Side-chain replacements in a minibinder against a ketopantoate reductase domain

The target is a ketopantoate reductase N-terminal domain-containing protein from Cyanophyceae.

Target sequence: MHHTYAILGTGALGGFYGARLQKAGATVHFLLRSDYDHVRQQGLVIDSVDGDFVLPNVHAHQHVGDMPPMDVVVVALN

Starting minibinder sequence: MIKIINGLIVIFPKEDKPFPENLYEELKKKAKNADKKGKKLLKEGIKELKEYIKVHYKDSPFFKKILKQLDEVEKLL

The two are predicted to dock like this:
């Protein structure tokens, strides 16, 4: 899969799906507001029943204007 | 193409697909049934989606229709 993804709303649901997409080889960009500094410093941490993992480096952005246009846009609504 | 999957809106901006007939109704249902926390999350998610569309697709008639529907859903929040 060579699609690019923009994840808007990187709460638990958005982070989880975005991280799984990136782990599977997709190019994923995350819109982060309050979590931007934390994720840049600590990576994106995923707690999962199948095992925890960390993506140490993700494409993080604070503003939509910083993101390129993407193939798929995902908005987490909970 | 716009799909709603497990509380996610998934949009394929490079595909010139027909607007999904159920997007507005699904978002309206979620807005009416949400508690205070859910309404806040919906408002923030819709705000981010509108900003993305306005930045990257501001001249698209397809996405202008989506913006109008998102405005209507926001009135319920």
């Amino acid at each position: 899969m060579h699609h690019t993804y923009a994840i808007l709303g990187t709460g638990a649901l958005g982070g989880f799906y975005g991280a799984r997409l990136q782990k599977a080889g997709a190019t994923v960009h995350f819109l982060l507001r309050s979590d931007y500094d934390h994720v840049r410093q600590q990576g994106l941490v995923i707690d999962s029943v199948d095992g925890d993992f960390v993506l140490p480096n993700v494409h993080a952005h604070q503003h939509v204007g910083d993101m390129p246009p993407m193939d798929v846009v995902v908005v987490a609504l909970n | 193409m716009i799909k709603i999957i497990n509380g996610l809106i998934v949009i394929f901006p490079k595909e010139d697909k027909p607007f999904p007939e159920n997007l507005y109704e699904e978002l309206k249902k979620k807005a009416k049934n949400a508690d205070k926390k859910g309404k806040k999350l919906l408002k923030e998610g819709i705000k981010e989606l509108k900003e993305y569309i306005k930045v990257h697709y501001k001249d698209s008639p397809f996405f202008k229709k989506i913006l109008k529907q998102l405005d209507e859903v926001e009135k319920l929040l």

All structures and binding effects described here are computational predictions, not laboratory measurements.

The variant E48I + Y52H, in the binder's second helix, is a poorer predicted binder than the starting design. Originally, binder Glu48 lies against target Leu31 and forms a salt bridge with target Arg33, while binder Tyr52 nestles among target Leu8, Val64 and Val73 and hydrogen-bonds to the Met70 backbone. The variant cannot be placed reliably on the target, but losing tyrosine's reach and nonpolar surface is a plausible cost.

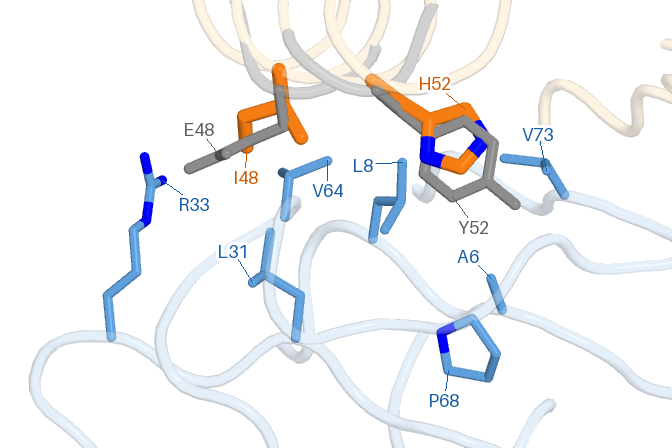
E48I and Y52H near target Leu8, Leu31, Arg33 and Val64, with old side chains gray, new ones orange and target residues blue. Dashes in these pictures mark polar contacts in a single prediction; the discussion ignores those that don't recur across predictions.

With P13Y + Y52E, computed binding goes down sharply. Binder Pro13, in the loop after the second strand, originally rests on target Val72 and Val73. No dependable bound structure emerges, although glutamate at position 52 would presumably put a charge among the hydrophobic groups that surrounded tyrosine.

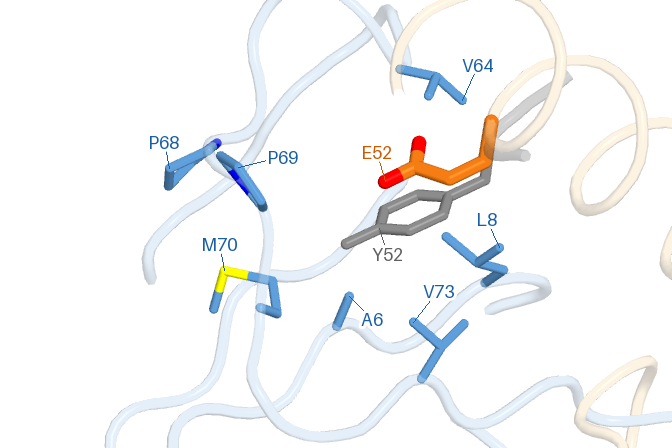
Y52E, overlaid on the earlier design's pose, near target Leu8, Val64, Met70 and Val73.

I9T + I11M + L49N is predicted to destabilize the complex. Binder Ile9 and Ile11, on the second strand, form backbone hydrogen bonds with target Val75 and Val73, respectively. The Ile9 side chain also covers target Leu77 and, together with Leu49 of the binder's second helix, target Val75. The new contacts are uncertain, but threonine and asparagine may be too polar for this patch.

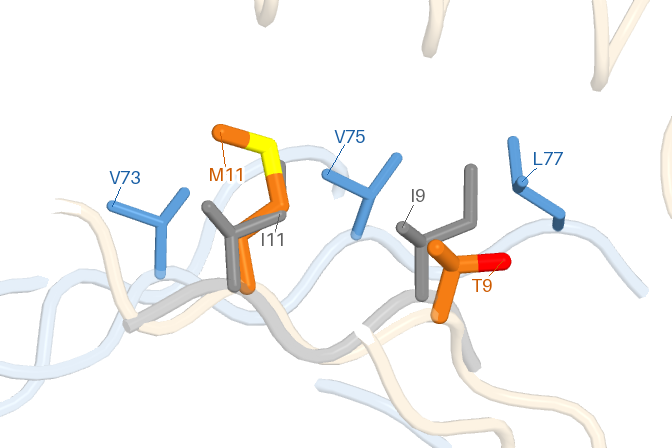
I9T and I11M beside target Val73, Val75 and Leu77.

I9M + V10A + L27E also gives a poorer predicted binder. Alongside the change at Ile9, it shortens binder Val10, which contacts target Val74, and puts a charge in the first helix, where binder Leu27 grazes target Leu77. Either the interface or the binder's own fold could suffer; without a reliable bound structure, the cause stays open.

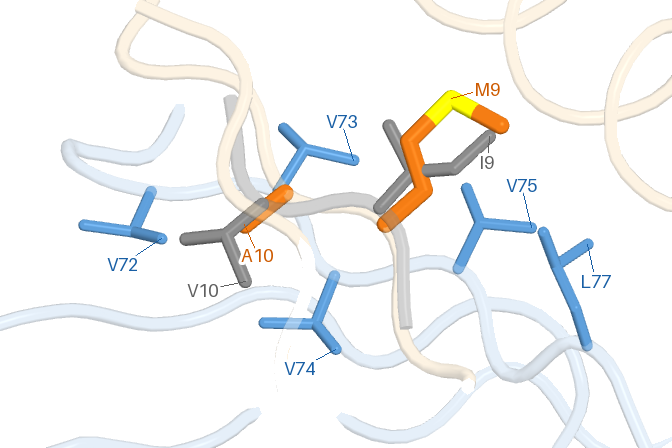
I9M and V10A with target Val72 through Val75 and Leu77.

Computed binding is essentially unchanged by F12L + E48V + L49F, and the starting design is retained. Binder Leu12, on the second strand, still meets target Val72, and binder Phe49 still meets target Val75, suggesting some freedom in hydrophobic size. Binder Val48 exchanges the Leu31 contact and Arg33 salt bridge on the target for contact with target Leu8. That contact, and new packing of binder Ile11 against target Val73, may offset the loss.

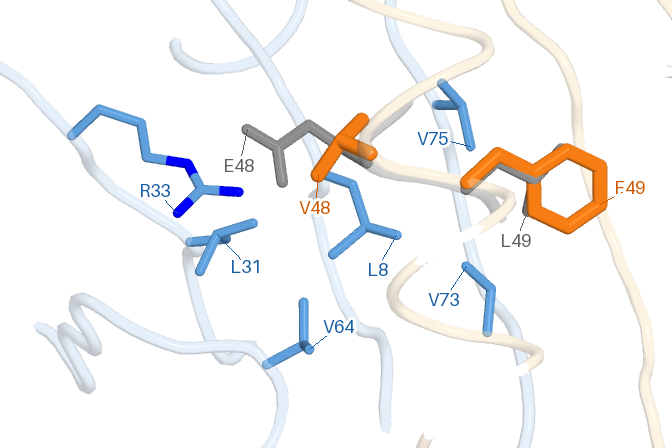
E48V and L49F near target Leu8, Leu31, Arg33 and Val75.

L41Y + E48Q is a comparable predicted binder and is not kept. In the second helix, binder Tyr41 leans on target Asn78 as leucine did. Binder Gln48 stays against target Leu31 and trades the salt bridge for a hydrogen bond to the target Gly9 backbone, so the negative charge appears dispensable.

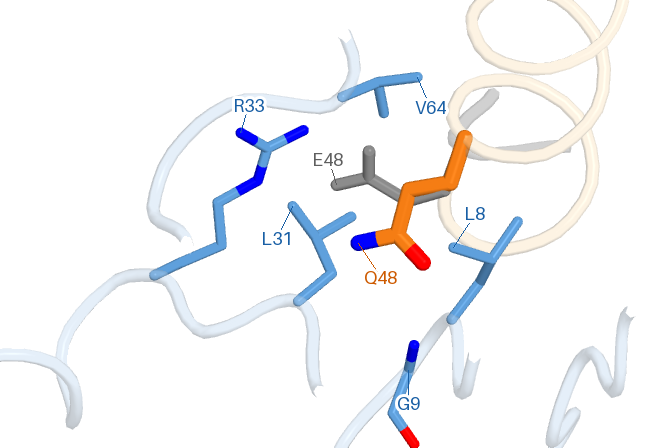
E48Q with target Gly9, Leu31 and Arg33.

I9K + E48A leaves computed binding about level and is also set aside. Binder Lys9 leaves target Val75 and Leu77 to contact target Val74 and hydrogen-bond to target Tyr17, while binder Ala48 touches target Leu8. Binder Leu8 and Val10 now make backbone bonds to target Val75 and Val73. Meanwhile, binder Leu8 loses target Leu13 and Tyr17, and binder Gly7 loses its backbone bond to target Leu77. The strand seems to slip by one residue, perhaps to keep lysine's charge from being buried.

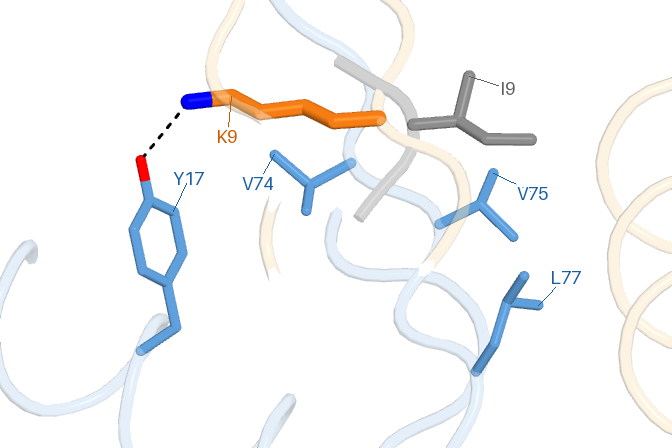
I9K among target Tyr17, Val74, Val75 and Leu77.

L8Y + F12Y + Y52K is predicted to destabilize the complex severely. Binder Leu8, on the second strand, originally fits among target Leu13, Tyr17, Val74 and Ala76, where tyrosine may be too bulky. Position 52 again swaps its ring for a charge. The variant's placement is unresolved, so both explanations are tentative.

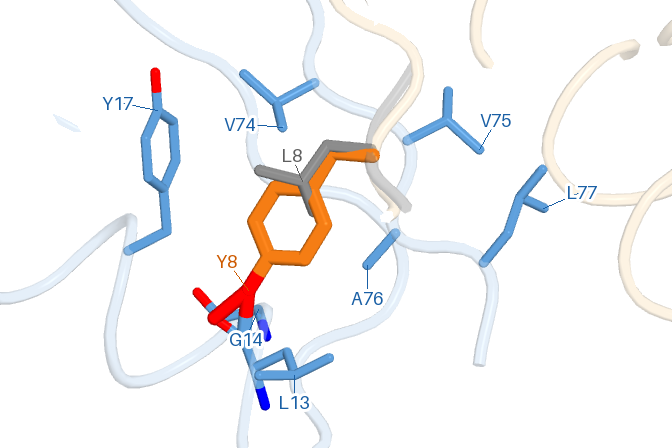
L8Y among target Leu13, Tyr17, Val74 and Ala76.

Computed binding goes down with L42F + G45F + V55Q, all in the second helix. Originally, binder Leu42 contacts target Leu77, binder Val55 contacts target Val64, and binder Gly45 just reaches target Val75 and Leu77. The added rings might hold the helix away from the target, though no trustworthy arrangement is available to confirm this.

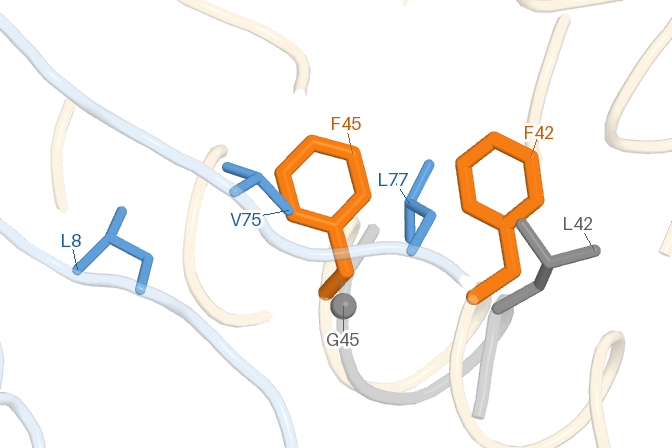
L42F and G45F near target Leu8, Val75 and Leu77.

I11M + E51D is a better predicted binder and becomes the best design so far. Binder Met11 keeps the backbone bond to target Val73 and adds packing against it, plausibly through its longer, flexible side chain. In the second helix, the shorter binder Asp51 gives up glutamate's salt bridge to target Arg33 and most of its contact with target Val64, while binder Val55 gains contact with target Gly65. The added packing may outweigh these losses, but neither replacement is tested alone.

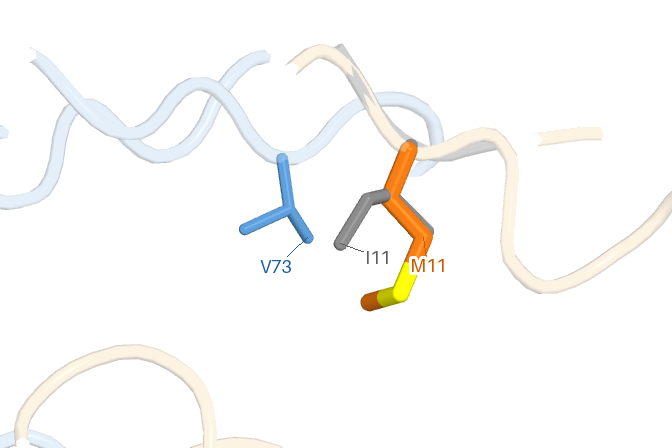
I11M beside target Val73.

Adding N6D + L8M + L42M is predicted to stabilize the complex further, and all three replacements are carried forward. Binder Met8 retains target Leu13, Tyr17 and Val74 but not Ala76, and binder Met42 only brushes target Leu77. In a loop, binder Asp6 remains at the fringe of target Leu13 and Asn78 and loses a faint contact with Tyr17. These contacts do not explain the gain.

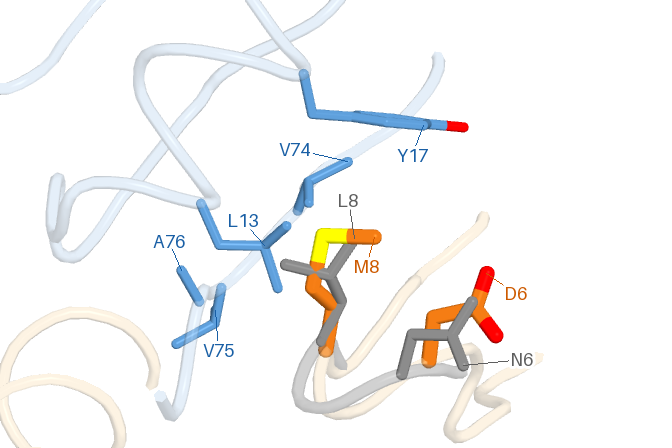
L8M and N6D near target Leu13, Tyr17, Val74 and Ala76.

With I4L + F12R, computed binding goes up again, making this the best design so far. On the first strand, binder Leu4 lightly touches target Leu77, where isoleucine had no consistent contact, and binder Met42 now settles against the same residue. Binder Arg12 preserves the contact with target Val72, presumably through its aliphatic stem. Its charge may suit nearby target Asp71, although no salt bridge between them appears.

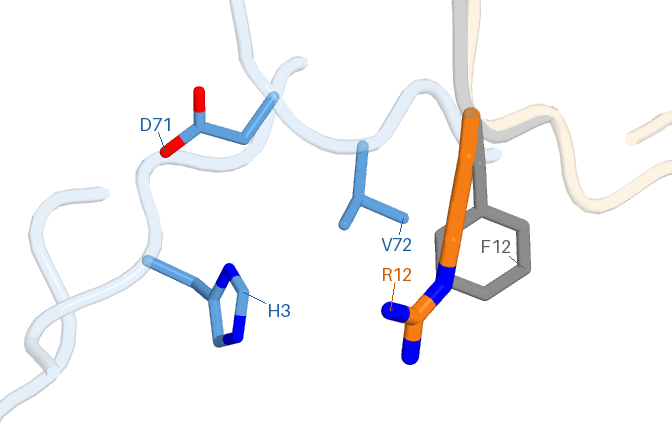
F12R with target His3, Asp71 and Val72.

Y24F + L41I is a poorer predicted binder than the best design so far. Binder position 24, in the first helix, has no lasting target contact with either ring, while binder Ile41 reaches target Leu77 as well as Asn78. Binder Val10 and Tyr52 gain contacts with target Val74 and Ala6, respectively, but binder Val55 loses target Gly65. The contacts give no clear reason for the decline; an effect on the binder's fold is possible.

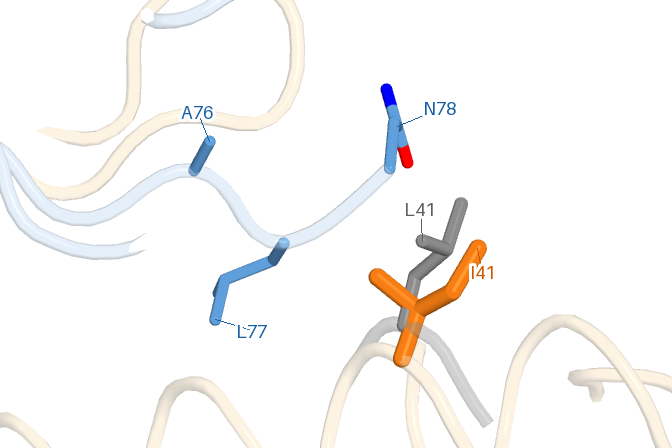
L41I beside target Ala76, Leu77 and Asn78.

L4G + K30L is predicted to destabilize the complex. Binder Lys30, in the first helix, lies along target Leu77 and hydrogen-bonds to target Asn78; leucine cannot make that bond and hardly reaches Leu77. Binder positions 4 and 42 also lose target Leu77, and binder Pro13 loses target Val73. Together these changes suggest a looser hold on the target strand and the loop after it.

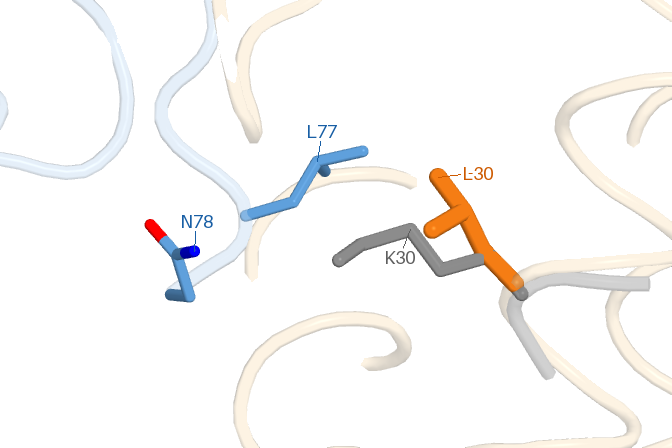
K30L beside target Leu77 and Asn78.

Computed binding also goes down for L4Q + K30M + E44R. Binder Gln4 makes no stable target contact, and binder Met30 loses target Leu77 and the hydrogen bond to Asn78. In the second helix, binder Glu44 only skimmed target Arg33. Arginine there contacts target Gly9 and bonds to its backbone, but also presses against Arg33, probably bringing charge repulsion. Binder Val55 shifts from target Gly65 to Val64, and added packing by binder Val10 and Leu49 evidently does not compensate.

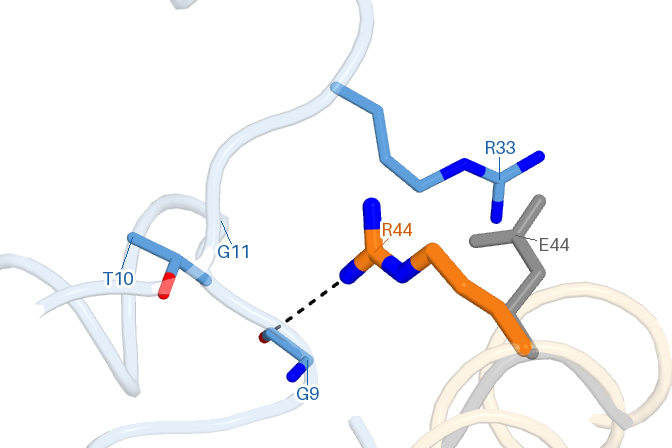
E44R near target Gly9, Thr10, Gly11 and Arg33.

R12P + L41I + D51E is a much poorer predicted binder. Binder Pro12 makes only glancing contact with target Asp71 and Val72, and proline, rigid and lacking a backbone NH, may distort the strand. Binder Val55 and its helix neighbor His56 lose target Gly65 and Pro68, respectively. The decline comes even though binder Ile41 adds target Leu77 and binder Glu51 restores the salt bridge to target Arg33.

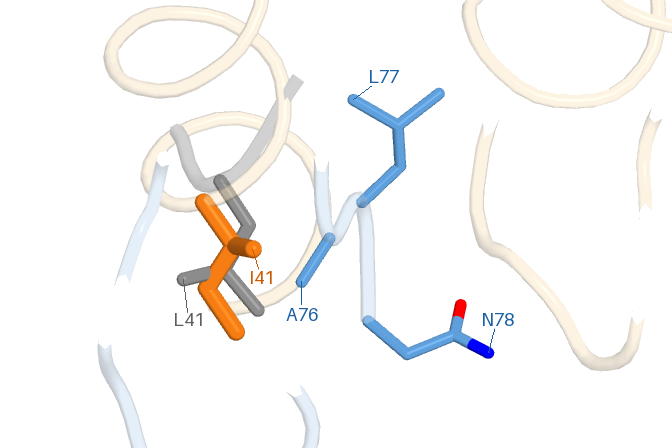
L41I with target Ala76, Leu77 and Asn78.

I9M + M11F + K14R is predicted to destabilize the complex greatly. Binder Met9 and Phe11 keep their backbone bonds and packing partners, and in the following loop binder Arg14 keeps lysine's salt bridge to target Asp71. Only the contact of binder Met42 with target Leu77 disappears, which hardly explains so large a drop. A poorer fit of side-chain shapes is one possibility.

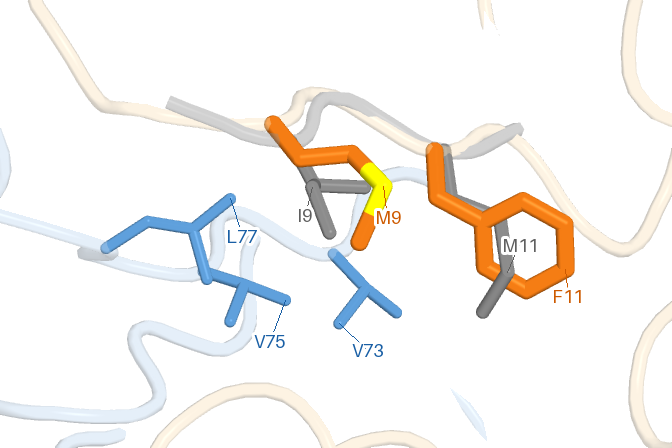
I9M and M11F against target Val73, Val75 and Leu77.

The best design overall carries I4L + N6D + L8M + I11M + F12R + L42M + E51D. It is a far better predicted binder than the starting design, and its interface is modelled with confidence.

Final sequence: MIKLIDGMIVMRPKEDKPFPENLYEELKKKAKNADKKGKKLMKEGIKELKDYIKVHYKDSPFFKKILKQLDEVEKLL

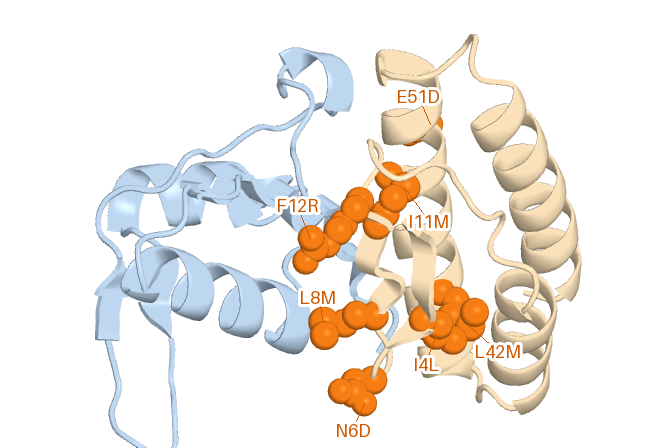
The final complex, with the target pale blue, the binder pale orange and side chains that differ from the start as orange spheres.

The predictions favor a binder that pairs a strand with the target, using the backbones of binder Gly7, Ile9 and Met11 to bond with target Leu77, Val75 and Val73. Nonpolar side chains flank this pairing: binder Met8 among target Leu13, Tyr17, Val74 and Ala76, binder Ile9 over target Val75 and Leu77, and binder Met11 on target Val73. Binder position 12 can cover target Val72 with phenylalanine, leucine or arginine. At either end, binder Lys14 and Lys30 make polar contacts with target Asp71 and Asn78.

On the binder's second helix, the favored arrangement keeps aromatic Tyr52 in its hydrophobic site, His56 against the target loop from Met67 to Pro69, and nonpolar Leu41, Met42, Leu49 and Val55 facing the target. Salt bridges to target Arg33 appear optional. Because replacements always came in groups, the warnings are inferences. The predictions argue against replacing binder Tyr52, especially with a charged residue, and against removing binder Lys30, putting proline in the pairing strand, crowding binder positions 8, 11, 42 and 45 with aromatic rings, or placing a positive charge beside target Arg33.